The target was a bacterial DUF1579 domain-containing protein.

Target sequence: MLSFVSTAQNGSTDYEPSKDFPFGKVNPEAPKQLKDFAPLIGICDCKSETRNQDKSWAEPVNMIWKWKYIMNGLAVQDETLKEDGRHSGSIRQYSQDSARWYVHYYSSASISTTLSTWEGNKKGNDIVLYREQKAPNGMDGFYRLTFSNISDQGFNWIGEWVTRDESFSYPTWKIACIKRKK

Starting minibinder sequence: NEEEELEEEADLLAQIRQALRNYQRIKRKGGGSNKAAVDEALWTLKFIIDLYKFKRRRRLARLAQ

The predicted pose of the binder on its target:
Amino acid sequence: MLSFVSTAQNGSTDYEPSKDFPFGKVNPEAPKQLKDFAPLIGICDCKSETRNQDKSWAEPVNMIWKWKYIMNGLAVQDETLKEDGRHSGSIRQYSQDSARWYVHYYSSASISTTLSTWEGNKKGNDIVLYREQKAPNGMDGFYRLTFSNISDQGFNWIGEWVTRDESFSYPTWKIACIKRKK
Amino acid sequence: NEEEELEEEADLLAQIRQALRNYQRIKRKGGGSNKAAVDEALWTLKFIIDLYKFKRRRRLARLAQ
């Protein structure tokens, strides 16, 4: 009886996606910050817009953005499915040692032996991620991703190039998402 | 300080002139067949213009306070 109950369940897959929890659950032994993405877990219907050279926004592209807990609730994974066929995803992990999120991005439109890496944290009600990136003129700075207006109804996302001190921003990509009801 | 800001703005203006020359050169060479290179050169030019305008506006706004 003891081996049947205790050993079969320890270190198991209790928090993986399942029939009862289709998008998984956060692991209670995970860092508390794993809940930062909890409001996003599920499926969102989104509009994705990139910026034209004249600073206008291009026609929106429909996109489905799926979010789930993976690695037995110790990590978050997302997948974007866009109507233009450009699909992508990320694996997101929180490191207590460095006190930040690490994100590894991959895309069907650009296959590489290395993944784009991003890092950052929740800031107030927002989640902000950075990757070092030179501006078109070679100036050092960051590409900054901001999740904002996060609620059970959806969220906004914007990608911007920013100077090192973040005093100047140049937005190039925005997404607006409405969360599906189960 | 204002002297450093003015020097930075002058450097950005020089960059704008160079980016404009580069855009025009690339556009002439391609005749339409190098759209990606033309688009990148145009983006670079417009980015530097926006950065220059931002820094100038911020400096002038501080002086007006």

All structures and effects on binding described here were computed, and none was measured.

The first step was W43G, in the binder's second helix. Benchmarked against the starting design, the variant ranked far lower for predicted binding. Trp43 had rested against the target's Pro136, Tyr170 and Thr172, and with glycine in its place the binder could no longer be positioned reliably. Glycine has no side chain and tends to loosen a helix, so either the lost surface or the added flexibility could have been responsible. The starting design remained the working design.

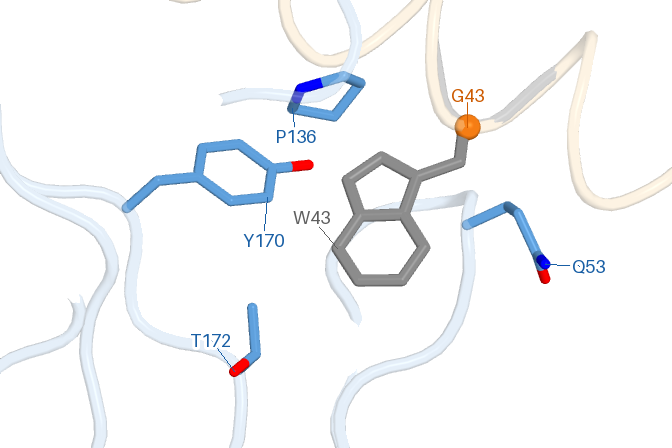
W43G laid onto the earlier design's pose near the target's Gln53, Pro136, Tyr170 and Thr172, with the old side chain gray, the new one orange and target residues blue. Only one of the repeated predictions is pictured each time, with dashes for its possible hydrogen bonds; the discussion ignores those that don't recur across predictions.

Taken on its own, F54L, farther along the same helix, appeared to disfavor binding strongly in the prediction. The binder's Phe54 had lain against Ser167 and Phe168 in a target loop, whereas the leucine variant had no well-defined binding mode. Leucine is hydrophobic too, but it is smaller and lacks a flat face. The ring's reach, or its pairing with the target's Phe168, probably mattered, and phenylalanine was kept.

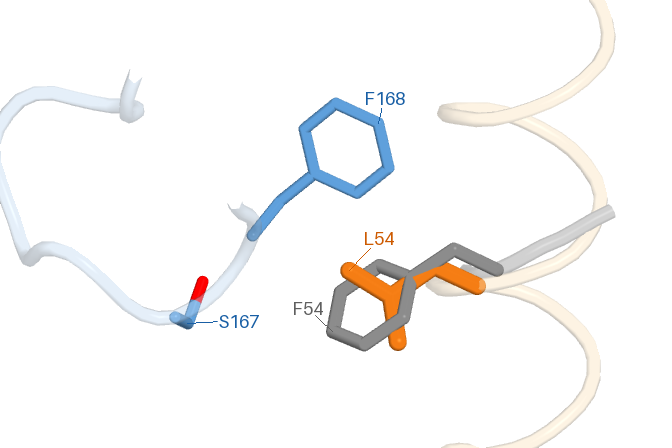
F54L beside the target's Ser167 and Phe168.

The computed outcome of F47E, relative to the working design, was negative for binding. The binder's Phe47 had occupied a largely nonpolar patch formed by the target's Ala135, Pro136, Trp161, Phe168 and Tyr170. With glutamate there, the placement of the binder became uncertain. The change removed a ring from aromatic surroundings and offered a carboxylate, which is costly to withdraw from water. It was not carried forward.

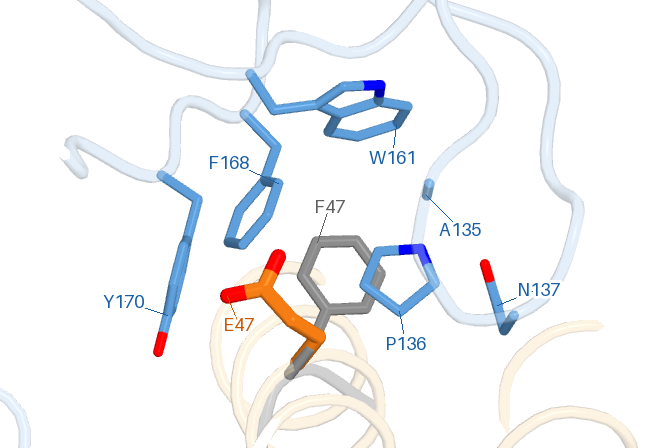
F47E superimposed on the earlier design's pose, with the target's Ala135, Pro136, Trp161, Phe168 and Tyr170.

With F47L at the same position, the complex was predicted to be much less stable than that of the working design. Leucine preserved the nonpolar character of the binder's Phe47, yet it yielded no dependable arrangement against the target. Charge could therefore not be the whole explanation for the glutamate result. More likely, the target's Trp161, Phe168 and Tyr170 called for the size and shape of a ring. Phe47 stayed.

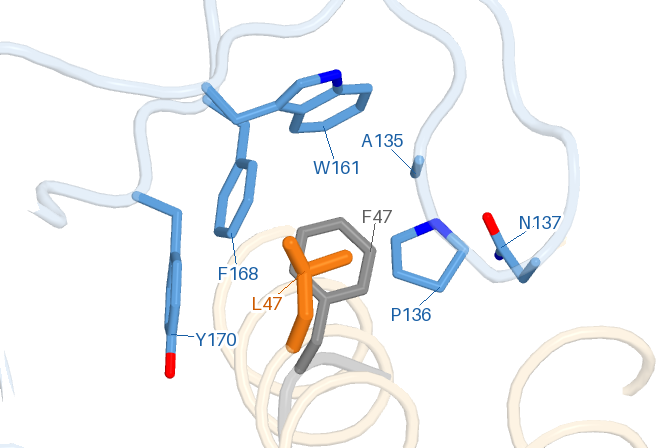
F47L among the target's Ala135, Pro136, Trp161, Phe168 and Tyr170.

One would have expected the next variant, L51A, to bind the target far more weakly than the working design. The binder's Leu51, one helical turn beyond Phe47, had touched the target's Met139 and Phe168. The alanine variant did not settle into a clear position. Alanine suits a helix well, which suggested that the loss came from a methyl group being too short to cover these nonpolar neighbors. The change was discarded.

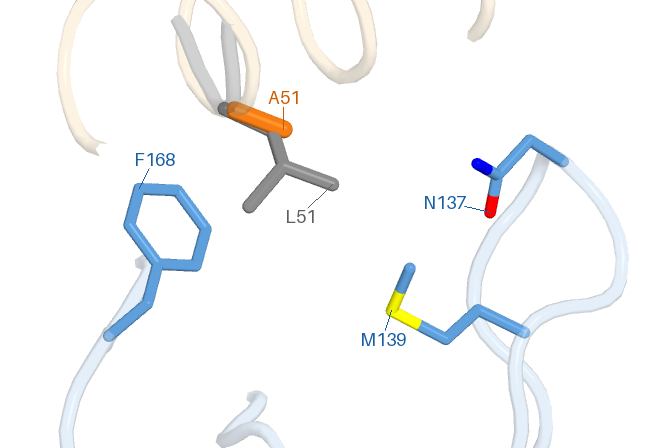
L51A placed on the earlier design's pose near the target's Asn137, Met139 and Phe168.

Set against the working design, L51K ranked much lower for predicted binding. Lysine had ample length to reach the target's Met139 and Phe168, but the complex was again poorly defined. Its flexible, charged side chain was presumably a poor substitute for a branched hydrocarbon. Together with the alanine result, this implied that binder position 51 needed both bulk and nonpolar character, and leucine was retained.

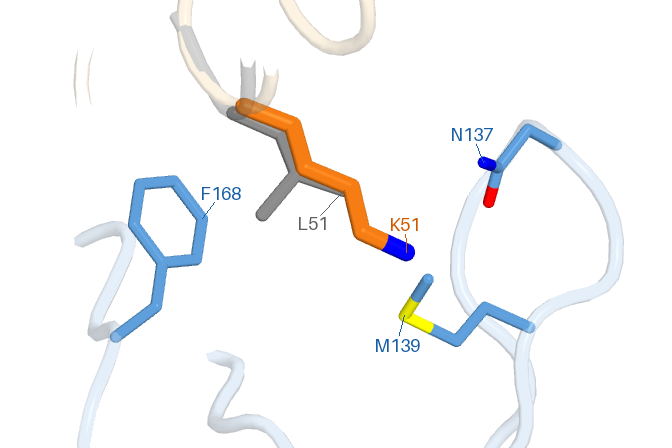
L51K overlaid on the earlier design's pose, with the target's Asn137, Met139 and Phe168.

The single change F47V appeared to be highly unfavorable for modelled binding. The binder's contacts through Phe47 with the target's aromatic patch gave way to an uncertain docking. Valine is short and branches close to the backbone, so it could hardly span the surface from the target's Pro136 to Trp161. Glutamate, leucine and valine had all fallen short of the ring, although the contacts did not explain why glutamate cost the least. The working design was unchanged.

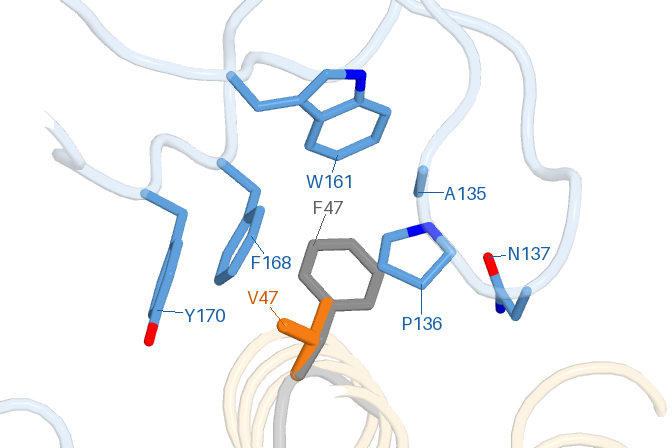
F47V facing the target's Ala135, Pro136, Trp161, Phe168 and Tyr170.

For W43K, the computed effect on binding was strongly negative. Where the binder's tryptophan had covered the target's Pro136, Tyr170 and Thr172, lysine left no trustworthy interface to inspect. A long charged chain had served no better than glycine, suggesting that this version of the binder relied on the broad indole surface to hold its place. Trp43 remained in the working design.

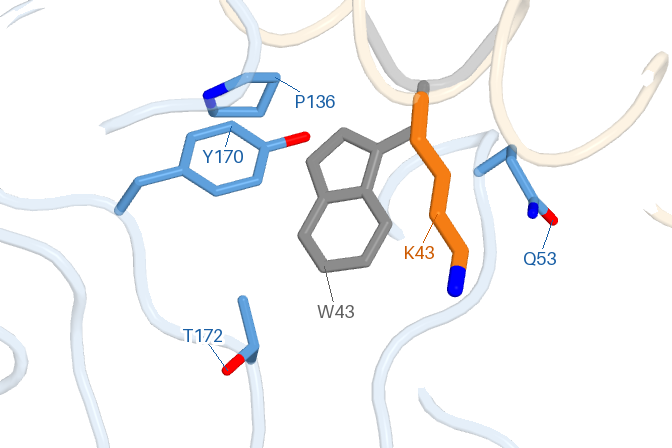
W43K laid onto the earlier design's pose near the target's Gln53, Pro136, Tyr170 and Thr172.

Had the binder acquired I48R, its complex with the target was expected to be far less stable. Its Ile48 had leaned on Asn137, in a target loop, while the arginine variant could not be docked with any certainty. Arginine can form hydrogen bonds with asparagine, but it is long and charged, and there may have been too little room for it beside this loop. The change was dropped.

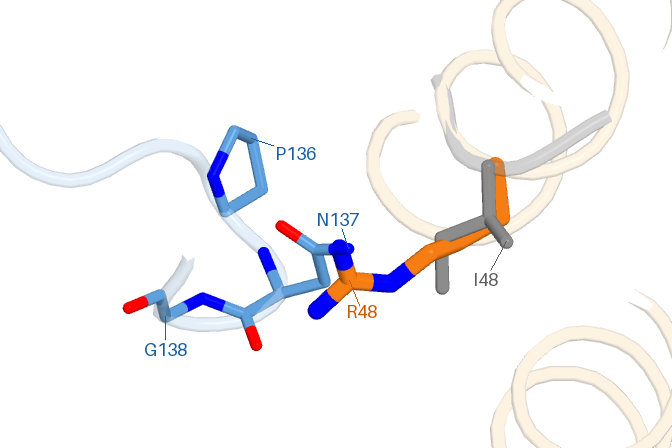
I48R superimposed on the earlier design's pose beside the target's Pro136, Asn137 and Gly138.

The D39K variant was predicted to bind much more weakly than the working design. The binder's Asp39, toward the start of the second helix, had sat against the target's Gln53, and with lysine the binding mode became unclear. The change both reversed a charge and lengthened the side chain. Because glutamine is neutral, the contact alone did not account for so large an effect. Aspartate was kept.

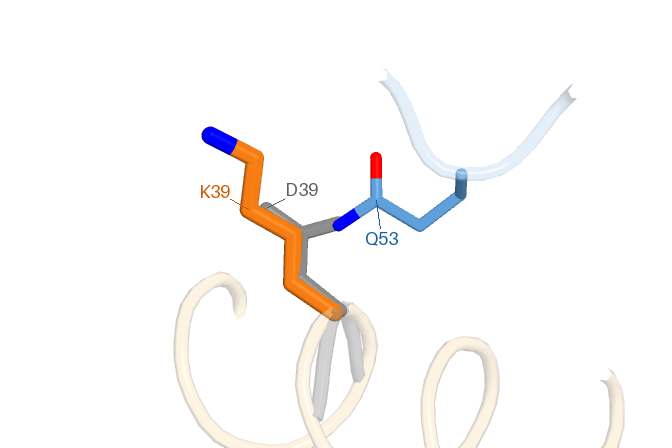
D39K placed on the earlier design's pose next to the target's Gln53.

Compared with the working design, I48T ranked higher for predicted binding. The binder's isoleucine had pressed against the target's Asn137, whereas threonine only grazed it. Threonine keeps the branched shape of isoleucine but is smaller and more polar, so it may have eased crowding or better suited the neighboring amide. A preference for a compact residue would also explain the arginine result. I48T became part of the working design.

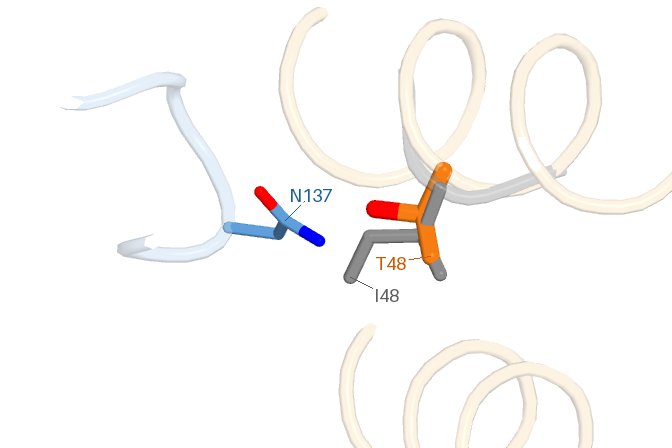
I48T beside the target's Asn137.

By itself, K29M, in the binder's first helix, appeared roughly neutral for predicted binding. Neither lysine nor methionine made a lasting contact with the target. Removing a charge this far from the interface evidently made little difference, and the working design kept Lys29.

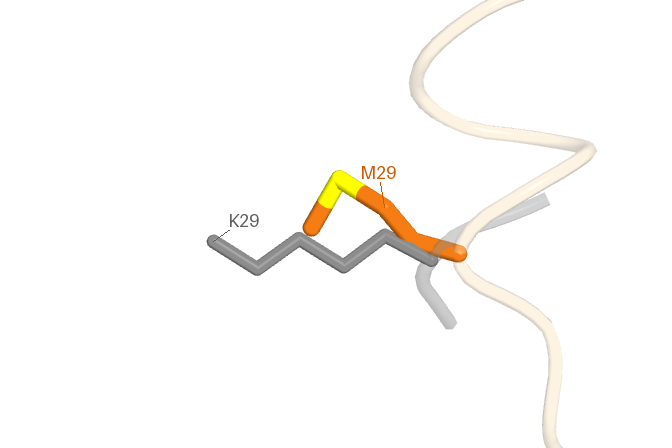
K29M, with no target residue close enough to be drawn.

The computed result of K46N, back in the second helix, was positive for binding. In the working design, the binder's Lys46 had only brushed the target's Gln53. Asparagine formed a hydrogen bond to the backbone of Gln53 and lay against the target's Lys55. A short, neutral side chain probably fitted this loop better, and it also removed a positive charge from the vicinity of Lys55. Elsewhere, the binder's Trp43 lost its contact with the target's Tyr170. K46N was carried forward alongside I48T.

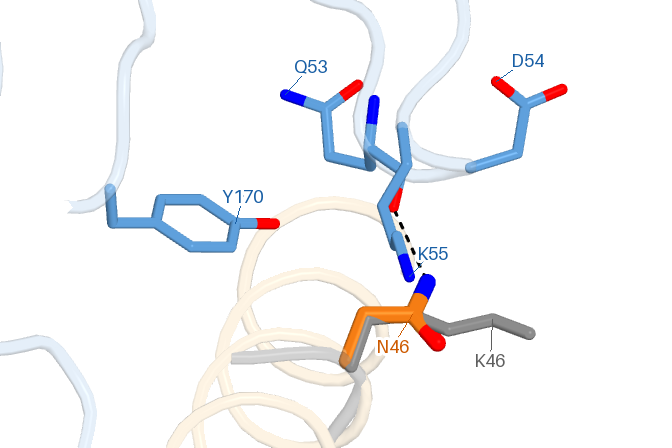
K46N with the target's Gln53, Asp54, Lys55 and Tyr170.

W43G was then tried in this new background, and the complex was predicted to be more stable than that of the working design. The binder's Trp43 had by now been resting on the target's Gln53 and Pro136, both of which glycine scarcely reached. Its neighbor Thr44, however, gained a hydrogen bond to the backbone of the target's Pro136, perhaps because the helix could approach more closely without the indole.

The same change had been very costly in the starting design. A plausible reading was that, with Thr48 and Asn46 in place, the binder no longer needed tryptophan as an anchor, although the steps did not show which of them made the difference. W43G joined the working design.

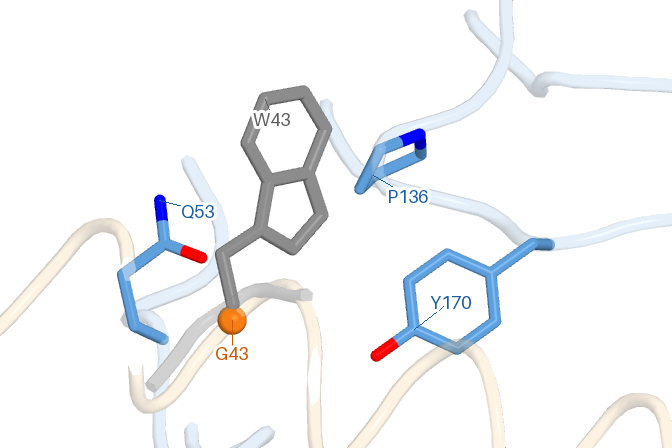
W43G near the target's Gln53, Pro136 and Tyr170.

With Q15T, in the first helix, the binder was expected to hold the target more weakly than the working design did. Its Gln15 had formed a hydrogen bond to the target's Asn137, while threonine made no persistent contact, probably because it was too short to cross the gap. The binder's Thr44 came to rest against Asn137, but this apparently did not compensate. Glutamine stayed.

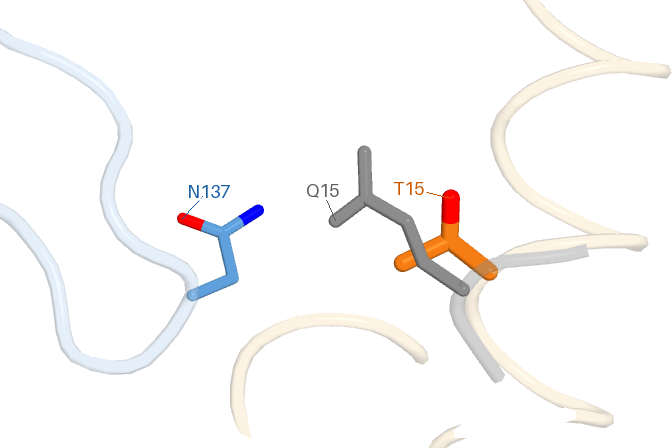
Q15T and the target's Asn137.

Benchmarked against the working design, N46H ranked about equally for predicted binding. Histidine gave up the hydrogen bond from the binder's Asn46 to the backbone of the target's Gln53, and lay against the target's Asp54 and Lys55 instead. The binder's Asp50 also gained close contact with Lys55. The added packing may have offset the lost bond, which suggested that this particular bond was dispensable, provided a polar, largely uncharged side chain met the loop. Asn46 was retained.

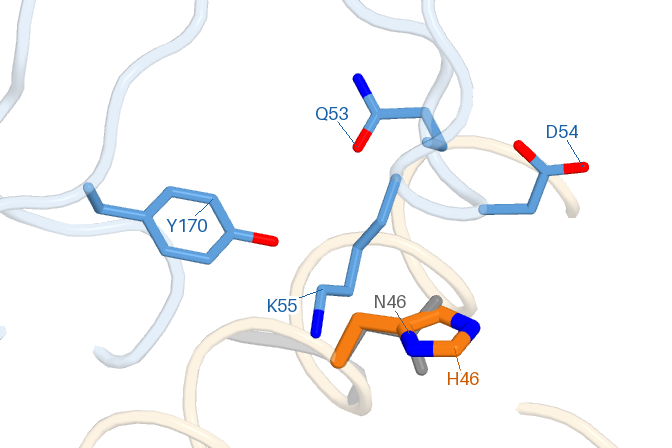
N46H with the target's Gln53, Asp54, Lys55 and Tyr170.

Taken alone, G43D appeared to disfavor binding in the model. Aspartate made fuller contact with the target's Gln53 and Pro136 than glycine had, while the binder's Thr44 settled against the target's Asn137, and its Asp50 against the target's Lys55. More contact thus did not mean better predicted binding. A carboxylate beside the nonpolar proline ring may have been costly, or a side chain here may have hindered the close approach that glycine allowed. The change was not adopted.

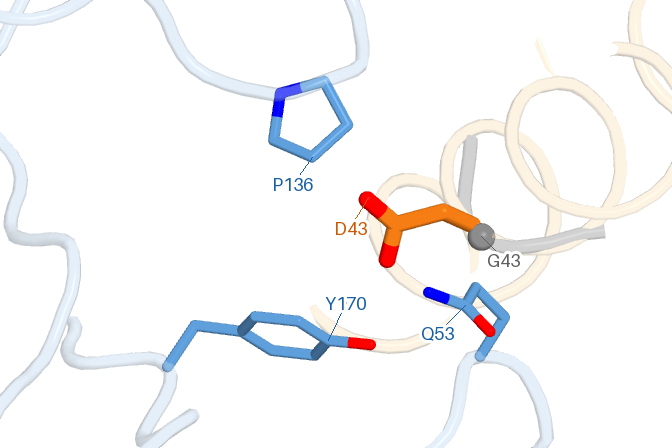
G43D near the target's Gln53, Pro136 and Tyr170.

The best design overall combined I48T, K46N and W43G. It ranked far above the starting design for predicted binding, and its interface was modelled with confidence.

Final sequence: NEEEELEEEADLLAQIRQALRNYQRIKRKGGGSNKAAVDEALGTLNFTIDLYKFKRRRRLARLAQ

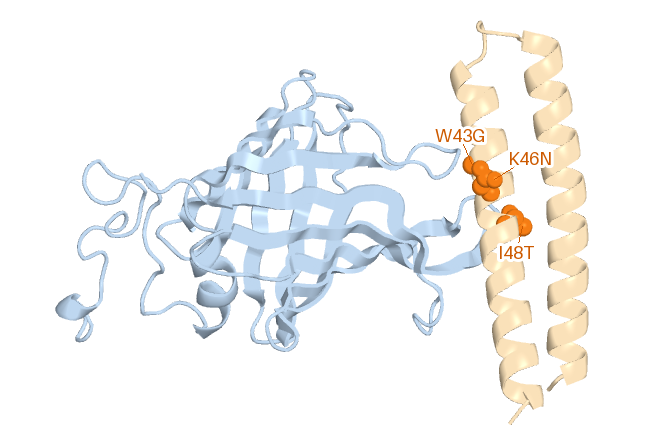
The whole final complex, with the target pale blue, the binder pale orange and the positions that differ from the start marked as orange spheres.

For this target, the predictions favored a helix presenting a nonpolar stripe of Phe47, Leu51 and Phe54. The binder's Phe47 met the target's Ala135, Pro136, Asn137, Trp161, Phe168 and Tyr170, its Leu51 covered Met139 and Phe168, and its Phe54 lay on Ser167 and Phe168. Aromatic rings were preferred at positions 47 and 54, and a bulky nonpolar residue at 51. Smaller or charged replacements in this stripe were the changes to avoid.

Around the stripe, the predictions favored polar side chains matched in length to the target's loops. On the binder, these were glutamine at 15 to reach the target's Asn137, aspartate rather than lysine at 39 beside Gln53, asparagine or histidine at 46 near Lys55, and compact threonine rather than isoleucine or arginine at 48. The binder's Thr44 bonded to the backbone of the target's Pro136, its Asp50 formed a salt bridge with Lys55, its Arg58 bonded to Ser167, and its Leu42 rested on Gln53 and Asp54, although none of these positions was varied. Binder position 43 depended on context: tryptophan was favored in the starting design, glycine once Thr48 and Asn46 were present, and the charged residue tried in each setting was disfavored.